# A nanobody against a Rhodospirillales glutaredoxin

Target, a glutaredoxin from Rhodospirillales: MKVEIYTKETCMFCHKAKAWFAEHNIPYEEKDVGTTAAFSAMQERVPGAKTVPQILIDGHVIGGWDNLSAYAEPILKKLRTAYPA

Starting nanobody (VHH): EVQLVESGGGLVQAGGSLRLSCAASGSISNYINLGWYRQAPGKQRVVVASIDGFGNTQYSNSVKGRFTISRDNAKNTVYLQMNSLKPEDTAVYYCWLLDKDLDSYWGQGTQVTVSS

This is the structural model for those sequences.
């Protein structure tokens, strides 16, 4: 089970999302979109995305911090099948 | 288990409109993300539009401003309003849902053909 997060250096909600995964000991791959090329790569995975964070789990777009926090309990339960506490 | 049934596809002239519907057999209020994908002949399936549980929408650049995704939780239905259709929009359109257990579900697809 793979977690990917598209981020910017100065993004507060990106820090919240990373902190949530770190707090629960869930590994994630951070993908910085600070360049035009990197931002375009994000849009190939998440068409129409204009903001960060964009969170993907096994390639499925979860959304941003609000989406992660709204579904935190079931998402964590599923992640625990791959990453026991 | 949820079943998805698309409807509303067909043949339409360029510049015309179609409205696709995707009826789910269960409640759609608990899905993380809902959307429409399309697959043109000989190409890979690509996302067209999505709507999350908060009503936030995302659109591919090729359809932005022409297509509108919406949901009716009372009817367990997701819609795609397609305006100003172009021959390049010709594809099989698939409804897609991602549940909170991170399982995805696909419909059978509905053909949309746009003639010049």

Residues are numbered sequentially along each chain, not by an antibody scheme. All structures and binding effects here were predicted by computation, and none was measured.

## The site

The site spanned the target's loop from Val46 to Lys50, strand residues from Gln54 to Ile62, and a helical stretch from Asp66 to Lys78.

In the nanobody's CDR1, Ile32 nestled against the target's Ile62, Tyr71 and Ile75, the Tyr31 backbone hydrogen-bonded to target Tyr71, and Asn33 bonded to the backbone of target Val61. In CDR2, Asp52 hydrogen-bonded to target Asn67, Phe54 covered target Asp66, Asn67 and Ala70, and Tyr59 shared a backbone hydrogen bond with target Gly48. CDR3 lay across the target's Ile57, His60, Pro74 and Lys78, with a salt bridge from binder Asp103 to that lysine. In the framework, Val47 rested on target Pro47, and Lys64 sat near the like-charged target Lys50.

Each step was made on, and compared with, the baseline: the best design up to that point.

## The hydrophobic patch and its rim

Step 1. Given L102Y, the nanobody was expected to bind the target worse. Its Leu102, in CDR3, had fitted against target Ile57 and Lys78, whereas the tyrosine variant could not be placed with confidence. Leucine suits an isoleucine and the hydrocarbon stem of a lysine, and a rigid ring with a hydroxyl may have been too long or too polar there.

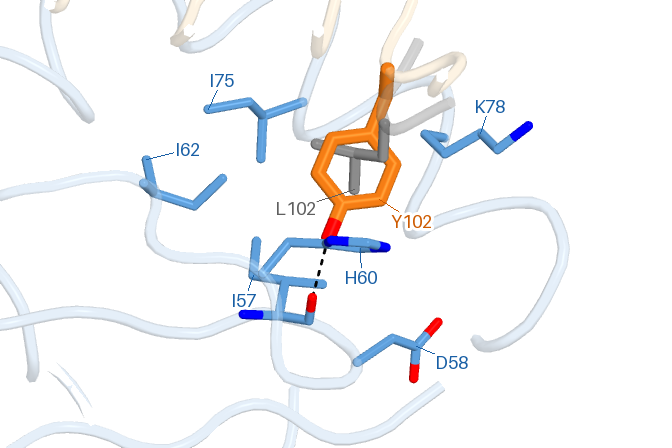
L102Y beside target Ile57, His60, Ile75 and Lys78, with the old side chain gray, the new one orange and target residues blue. Dashes in these pictures mark polar contacts in a single prediction; the text counts only contacts that most of the models share.

Step 2. L98T weakened predicted binding. Leu98 in the binder's CDR3 had leaned on target His60, and with threonine no reliable arrangement emerged. The shorter, more polar side chain probably could not cover the histidine ring as well.

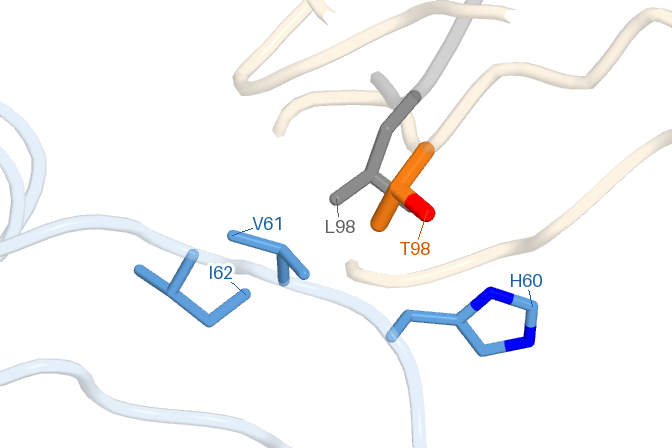
L98T with target His60, Val61 and Ile62.

Step 3. With G53K installed, the nanobody was modelled as an inferior binder. Gly53 in its CDR2 had only grazed target Tyr71, and the lysine variant's position was uncertain. A long, charged side chain may have been too much to fit where there had been only a hydrogen.

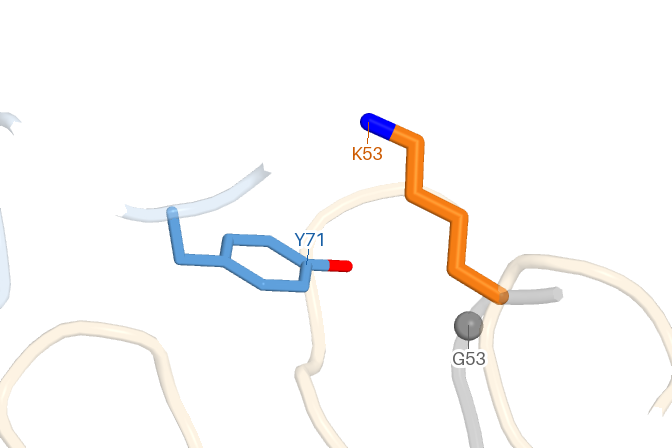
G53K next to target Tyr71.

Step 4. Relative to the baseline, I32Y gave a poorer predicted binder. Ile32 in CDR1 had filled the hydrophobic patch formed by target Ile62, Tyr71 and Ile75. The tyrosine variant had no dependable binding mode, perhaps because a spot enclosed by those side chains could not take a large, flat ring.

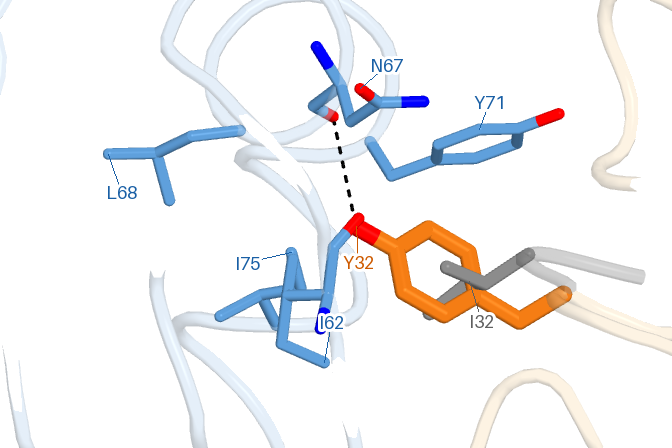
I32Y among target Ile62, Asn67, Tyr71 and Ile75.

## The CDR3 tip at Pro74

Step 5. As for K100P, computed binding improved. The binder's Lys100 had lain against target Pro74, and proline kept that contact while also reaching target Tyr71. Its compact ring suits both neighbours and may also have stiffened CDR3. The gain came even though binder Tyr59 lost its backbone bond to target Gly48 and binder Asp103 lost its salt bridge to target Lys78. K100P entered the baseline.

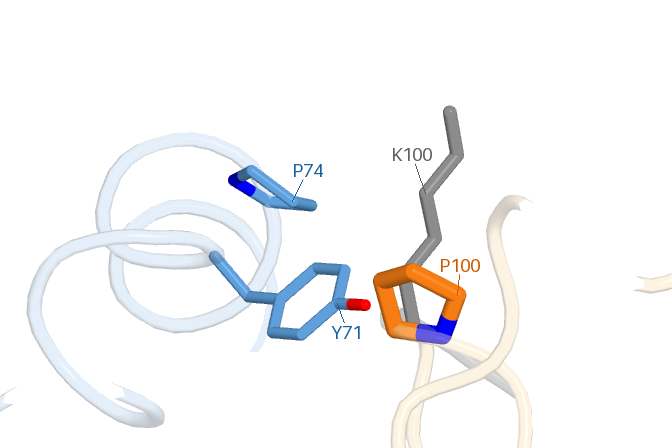
K100P against target Tyr71 and Pro74.

Step 6. Given P100W, the nanobody was expected to bind far worse. Its Pro100 had sat against target Tyr71 and Pro74, but the tryptophan variant found no convincing placement. Since a flexible lysine had also been accommodated here, the broad indole ring was a likelier cause than the loss of proline's rigidity alone.

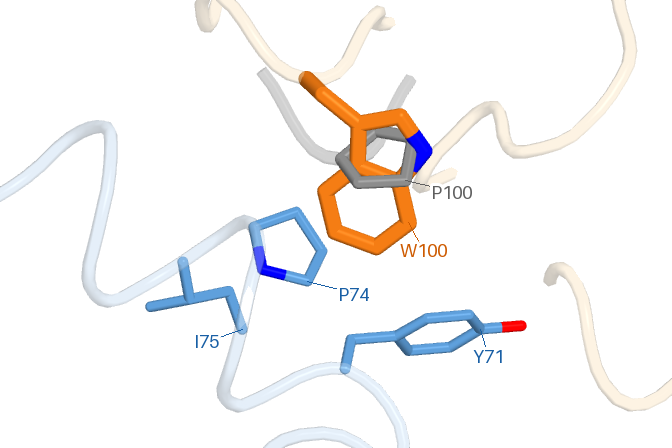
P100W with target Tyr71, Pro74 and Ile75.

Step 7. D101L strengthened predicted binding. The binder's Asp101 had only brushed target Pro74 and Lys78, with no salt bridge to the lysine, while leucine settled onto Pro74. A hydrocarbon side chain plausibly suited that nonpolar ring better than an unpaired carboxylate did. D101L was carried forward.

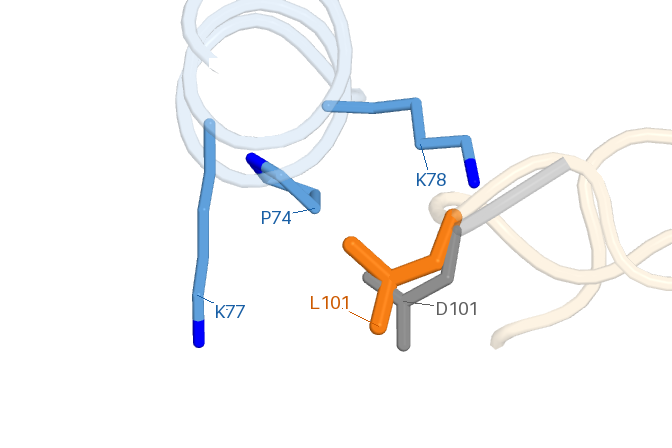
D101L near target Pro74, Lys77 and Lys78.

## The Val61 strand edge and the surrounding loops

Step 8. With N33E installed, the nanobody came out as an inferior binder in the prediction. Asn33 in CDR1 had hydrogen-bonded to the backbone of target Val61, which glutamate scarcely reached. The swap may have left a negative charge partly buried at the interface with nothing to pair with.

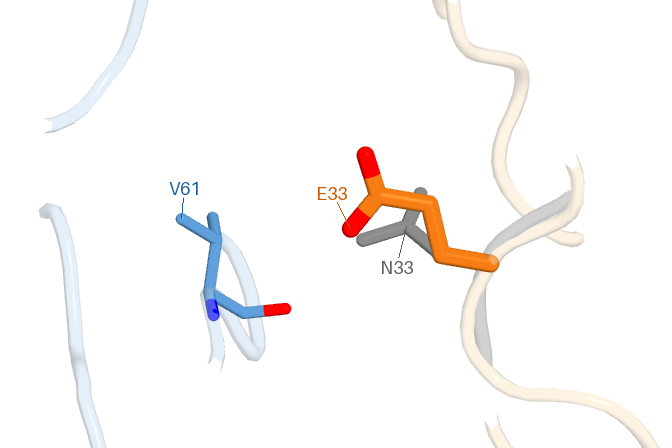
N33E beside target Val61.

Step 9. Compared with the baseline, N33L, F54N, L98N and P100Y together made a much poorer predicted binder. They replaced the residue bonded to target Val61, the ring covering target Asp66, Asn67 and Ala70, the leucine on target His60, and the proline against target Tyr71 and Pro74. The complex could not be modelled reliably. L98N and P100Y resembled swaps that had fared badly alone, but the loss could not be assigned to any one change.

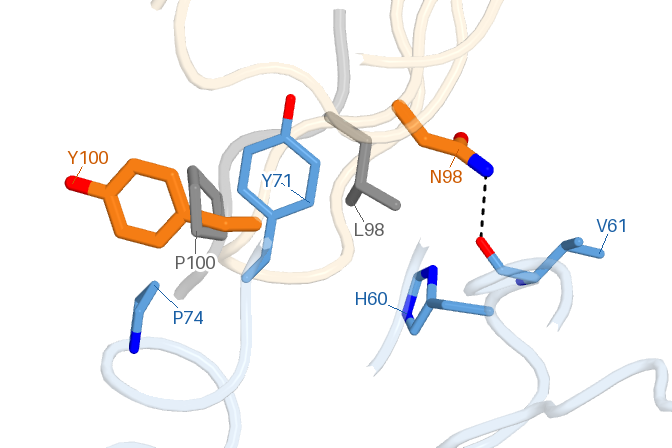
P100Y and L98N with target His60, Val61, Tyr71 and Pro74.

Step 10. In the case of S29R, Y59M, L101E and L102H, computed binding suffered heavily. Binder Ser29 had made no lasting contact, and Tyr59 by now only skimmed target Pro47 and Gly48. The two CDR3 leucines had covered target Pro74, Ile57 and Lys78. No trustworthy complex resulted. Making both leucines polar was a plausible cause, though the swaps were not separated.

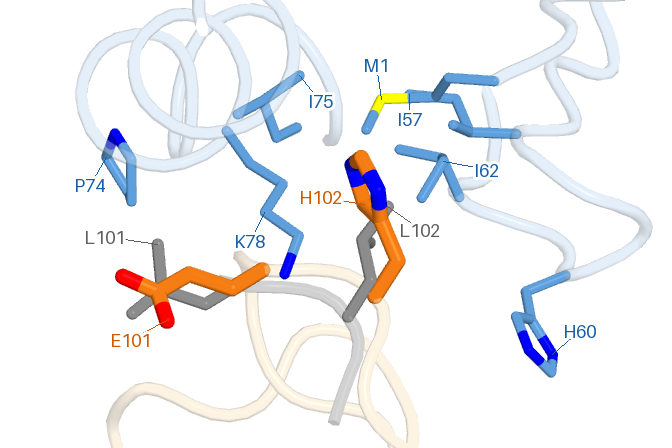
L102H and L101E with target Ile57, His60, Pro74 and Lys78.

Step 11. Given N33M, the nanobody was expected to bind about as well as before. Methionine gave up Asn33's hydrogen bond to target Val61 and instead lightly touched target Val61, Ile62, Gly63 and Asn67. The bond therefore seemed replaceable, which suggested that glutamate's trouble in step 8 had been its charge. The baseline kept Asn33.

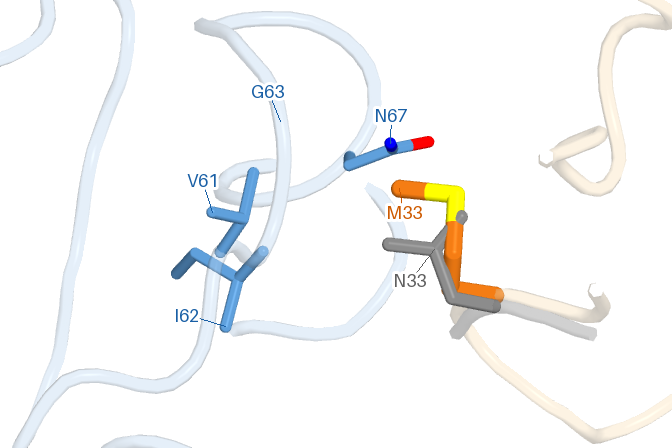
N33M along target Val61, Ile62, Gly63 and Asn67.

Step 12. L102R sharply weakened predicted binding. The binder's Leu102 had been seated against target Ile57 and Lys78, and the arginine variant could not be confidently positioned. Arginine would bring a positive charge next to both a hydrophobic residue and another positive charge. Like tyrosine, it was also larger and more polar than the leucine this spot appeared to prefer.

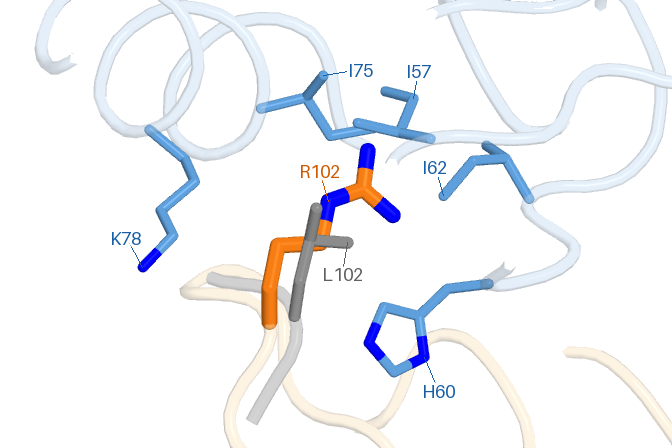
L102R laid onto the earlier design's pose, with target Ile57, His60, Ile75 and Lys78.

Step 13. With N30D, L98P, L101Y and S104I installed, the nanobody was modelled as a greatly inferior binder. Its Asn30 and Ser104 had been only marginally in touch with target Tyr71 and His60, respectively, while Leu98 had rested on His60 and Leu101 on target Pro74. The variant's placement was unresolved. Proline at 98 could have both removed packing and distorted CDR3, but its share of the loss was unknown.

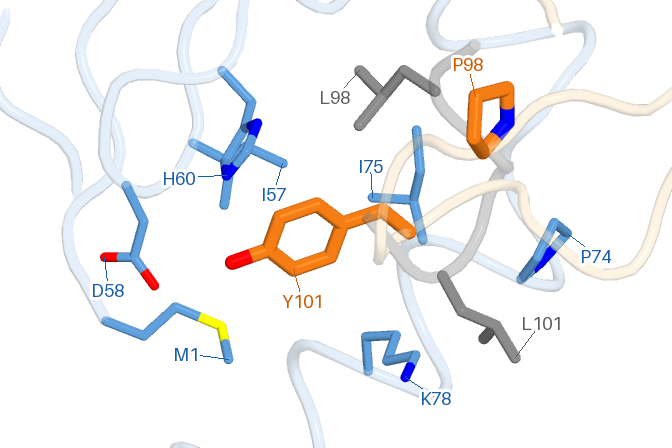
L101Y and L98P with target Ile57, His60, Pro74 and Lys78.

## CDR2, the Gly48 loop and Tyr71

Step 14. Relative to the baseline, Q58R made a far better predicted binder. Gln58 in CDR2 had hovered at the edge of target Val46, Pro47 and Gln54, whereas arginine lay against target Val46 and Gly48. No salt bridge appeared, so the gain probably came from the longer side chain reaching the loop and lying along it. Q58R joined the baseline.

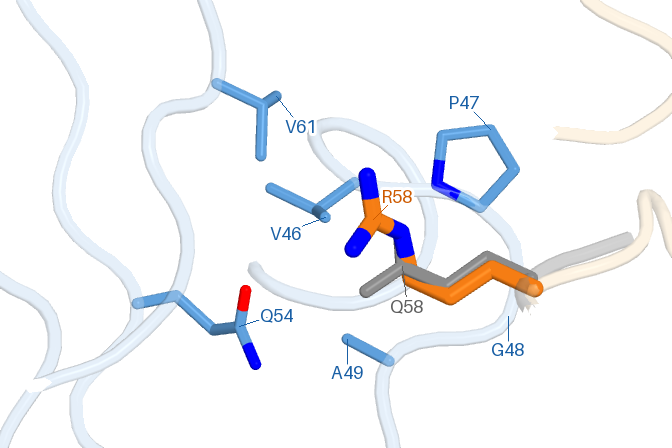
Q58R with target Val46, Pro47, Gly48 and Gln54.

Step 15. On the matter of L34M, G53S, D99S and S104K, computed binding improved. Where binder Gly53 had hardly met target Tyr71, serine both pressed against it and hydrogen-bonded to it, apparently fitting where lysine had not. Binder Lys104 lay against target His60, which Ser104 had only grazed. Positions 34 and 99 had no stable target contact before or after.

Elsewhere, binder Arg58 gained a hydrogen bond to target Gln54, and binder Val47 came off target Pro47. The new contacts offered a reasonable explanation, but no single swap could be credited. All four were carried forward.

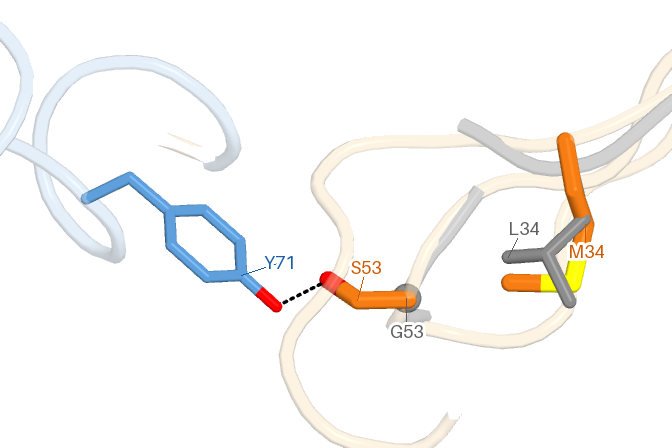
G53S and L34M, shown with target Tyr71.

Step 16. Given N30F, Y31R, I32A and R58P, the nanobody was expected to bind much worse. Its Asn30 had been peripheral to target Tyr71, but Tyr31 had bonded to that residue through its backbone, Ile32 had filled the hydrophobic patch, and Arg58 had engaged target Gly48 and Gln54. No credible binding mode remained. Alanine and proline were probably too short to replace those last two side chains, though the individual effects were not isolated.

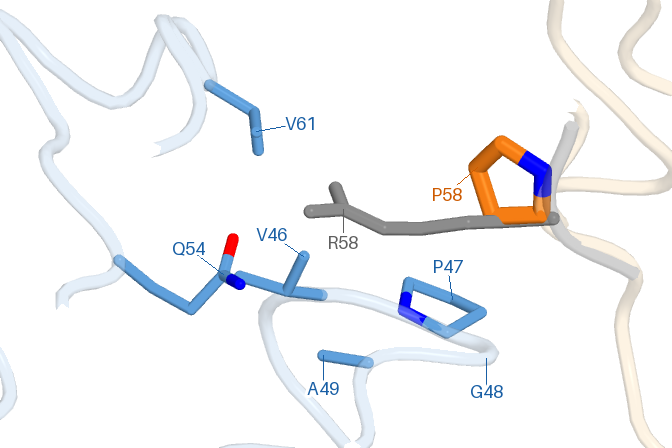
R58P laid onto the earlier design's pose, with target Val46, Pro47, Gly48 and Gln54.

## CDR3 at Pro74 and His60

Step 17. L101V had little effect on predicted binding. The binder's Leu101 had rested on target Pro74, while the shorter valine only skimmed Pro74 and Lys78, much as aspartate once had. The gain in step 7 may thus have owed more to replacing the carboxylate with a nonpolar group than to close packing. Leu101 stayed in the baseline.

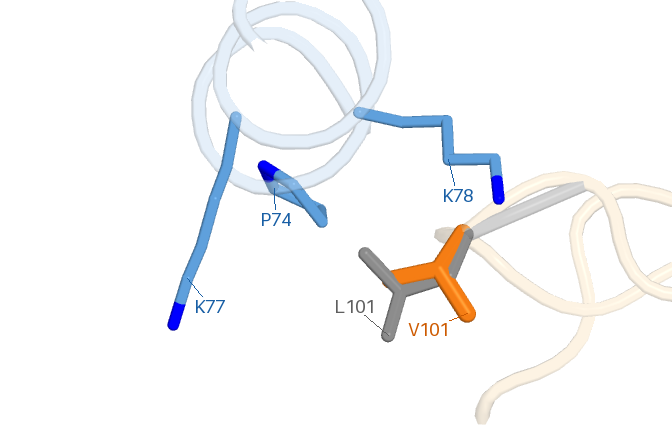
L101V near target Pro74, Lys77 and Lys78.

Step 18. With L98S installed, the nanobody was modelled as a far inferior binder. Its Leu98 had covered target His60, and serine held no persistent contact. The interface shifted: binder Leu102 now leaned on His60 and bonded to it through its backbone, and binder Val47 returned to target Pro47. However, binder Ile32 lost target Ile75, and binder Arg58 lost its bond to target Gln54. Leu98 seemed to help hold the wider interface in place, consistent with the threonine result.

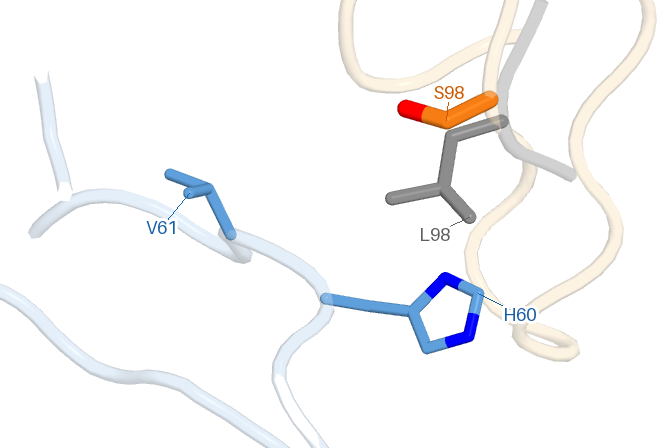
L98S beside target His60 and Val61.

## The assembled interface

The best design overall was that of step 15, carrying L34M, G53S, Q58R, D99S, K100P, D101L and S104K. It was predicted to bind far better than the starting nanobody, and its interface was modelled with confidence.

Final nanobody: EVQLVESGGGLVQAGGSLRLSCAASGSISNYINMGWYRQAPGKQRVVVASIDSFGNTRYSNSVKGRFTISRDNAKNTVYLQMNSLKPEDTAVYYCWLLSPLLDKYWGQGTQVTVSS

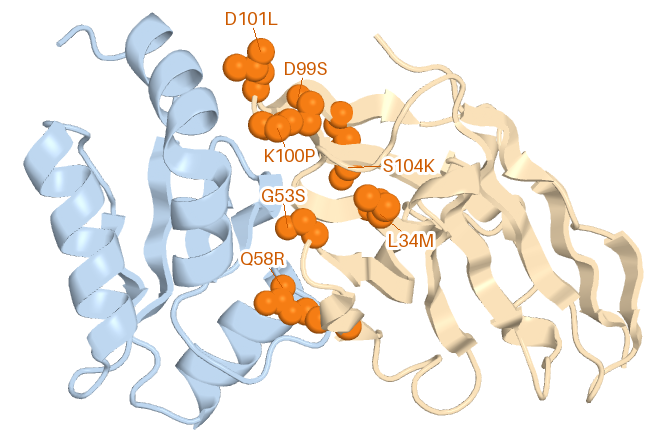
The whole final complex, with the target pale blue, the binder pale orange and side chains that differ from the start as orange spheres.

## What the target wants from a binder

The predictions favored a core of medium-sized aliphatic side chains: binder Ile32 in the target's Ile62, Tyr71 and Ile75 patch, Leu98 on target His60, and Leu102 against target Ile57 and Lys78. Near target Pro74, they favored a compact proline at binder position 100 and a nonpolar residue at 101, where leucine and valine were comparable.

At the rim, the largest predicted gain came from binder Arg58, whose long side chain ultimately reached target Gly48 and Gln54. Binder Ser53 at target Tyr71 and Lys104 at target His60 belonged to a favorable combination, without separate evidence for either. Position 33, facing target Val61, accepted a neutral asparagine or methionine. The binder's Tyr31, Asp52 and Phe54 held their contacts with the target's helical face but were never changed alone.

The predictions disfavored bulky aromatics at binder positions 32, 100 and 102, small polar residues at 98, lysine at 53, arginine at 102 and acidic residues at 33 or 101. Overall, they favored well-fitted nonpolar side chains at the centre, with hydrogen-bonding groups around them.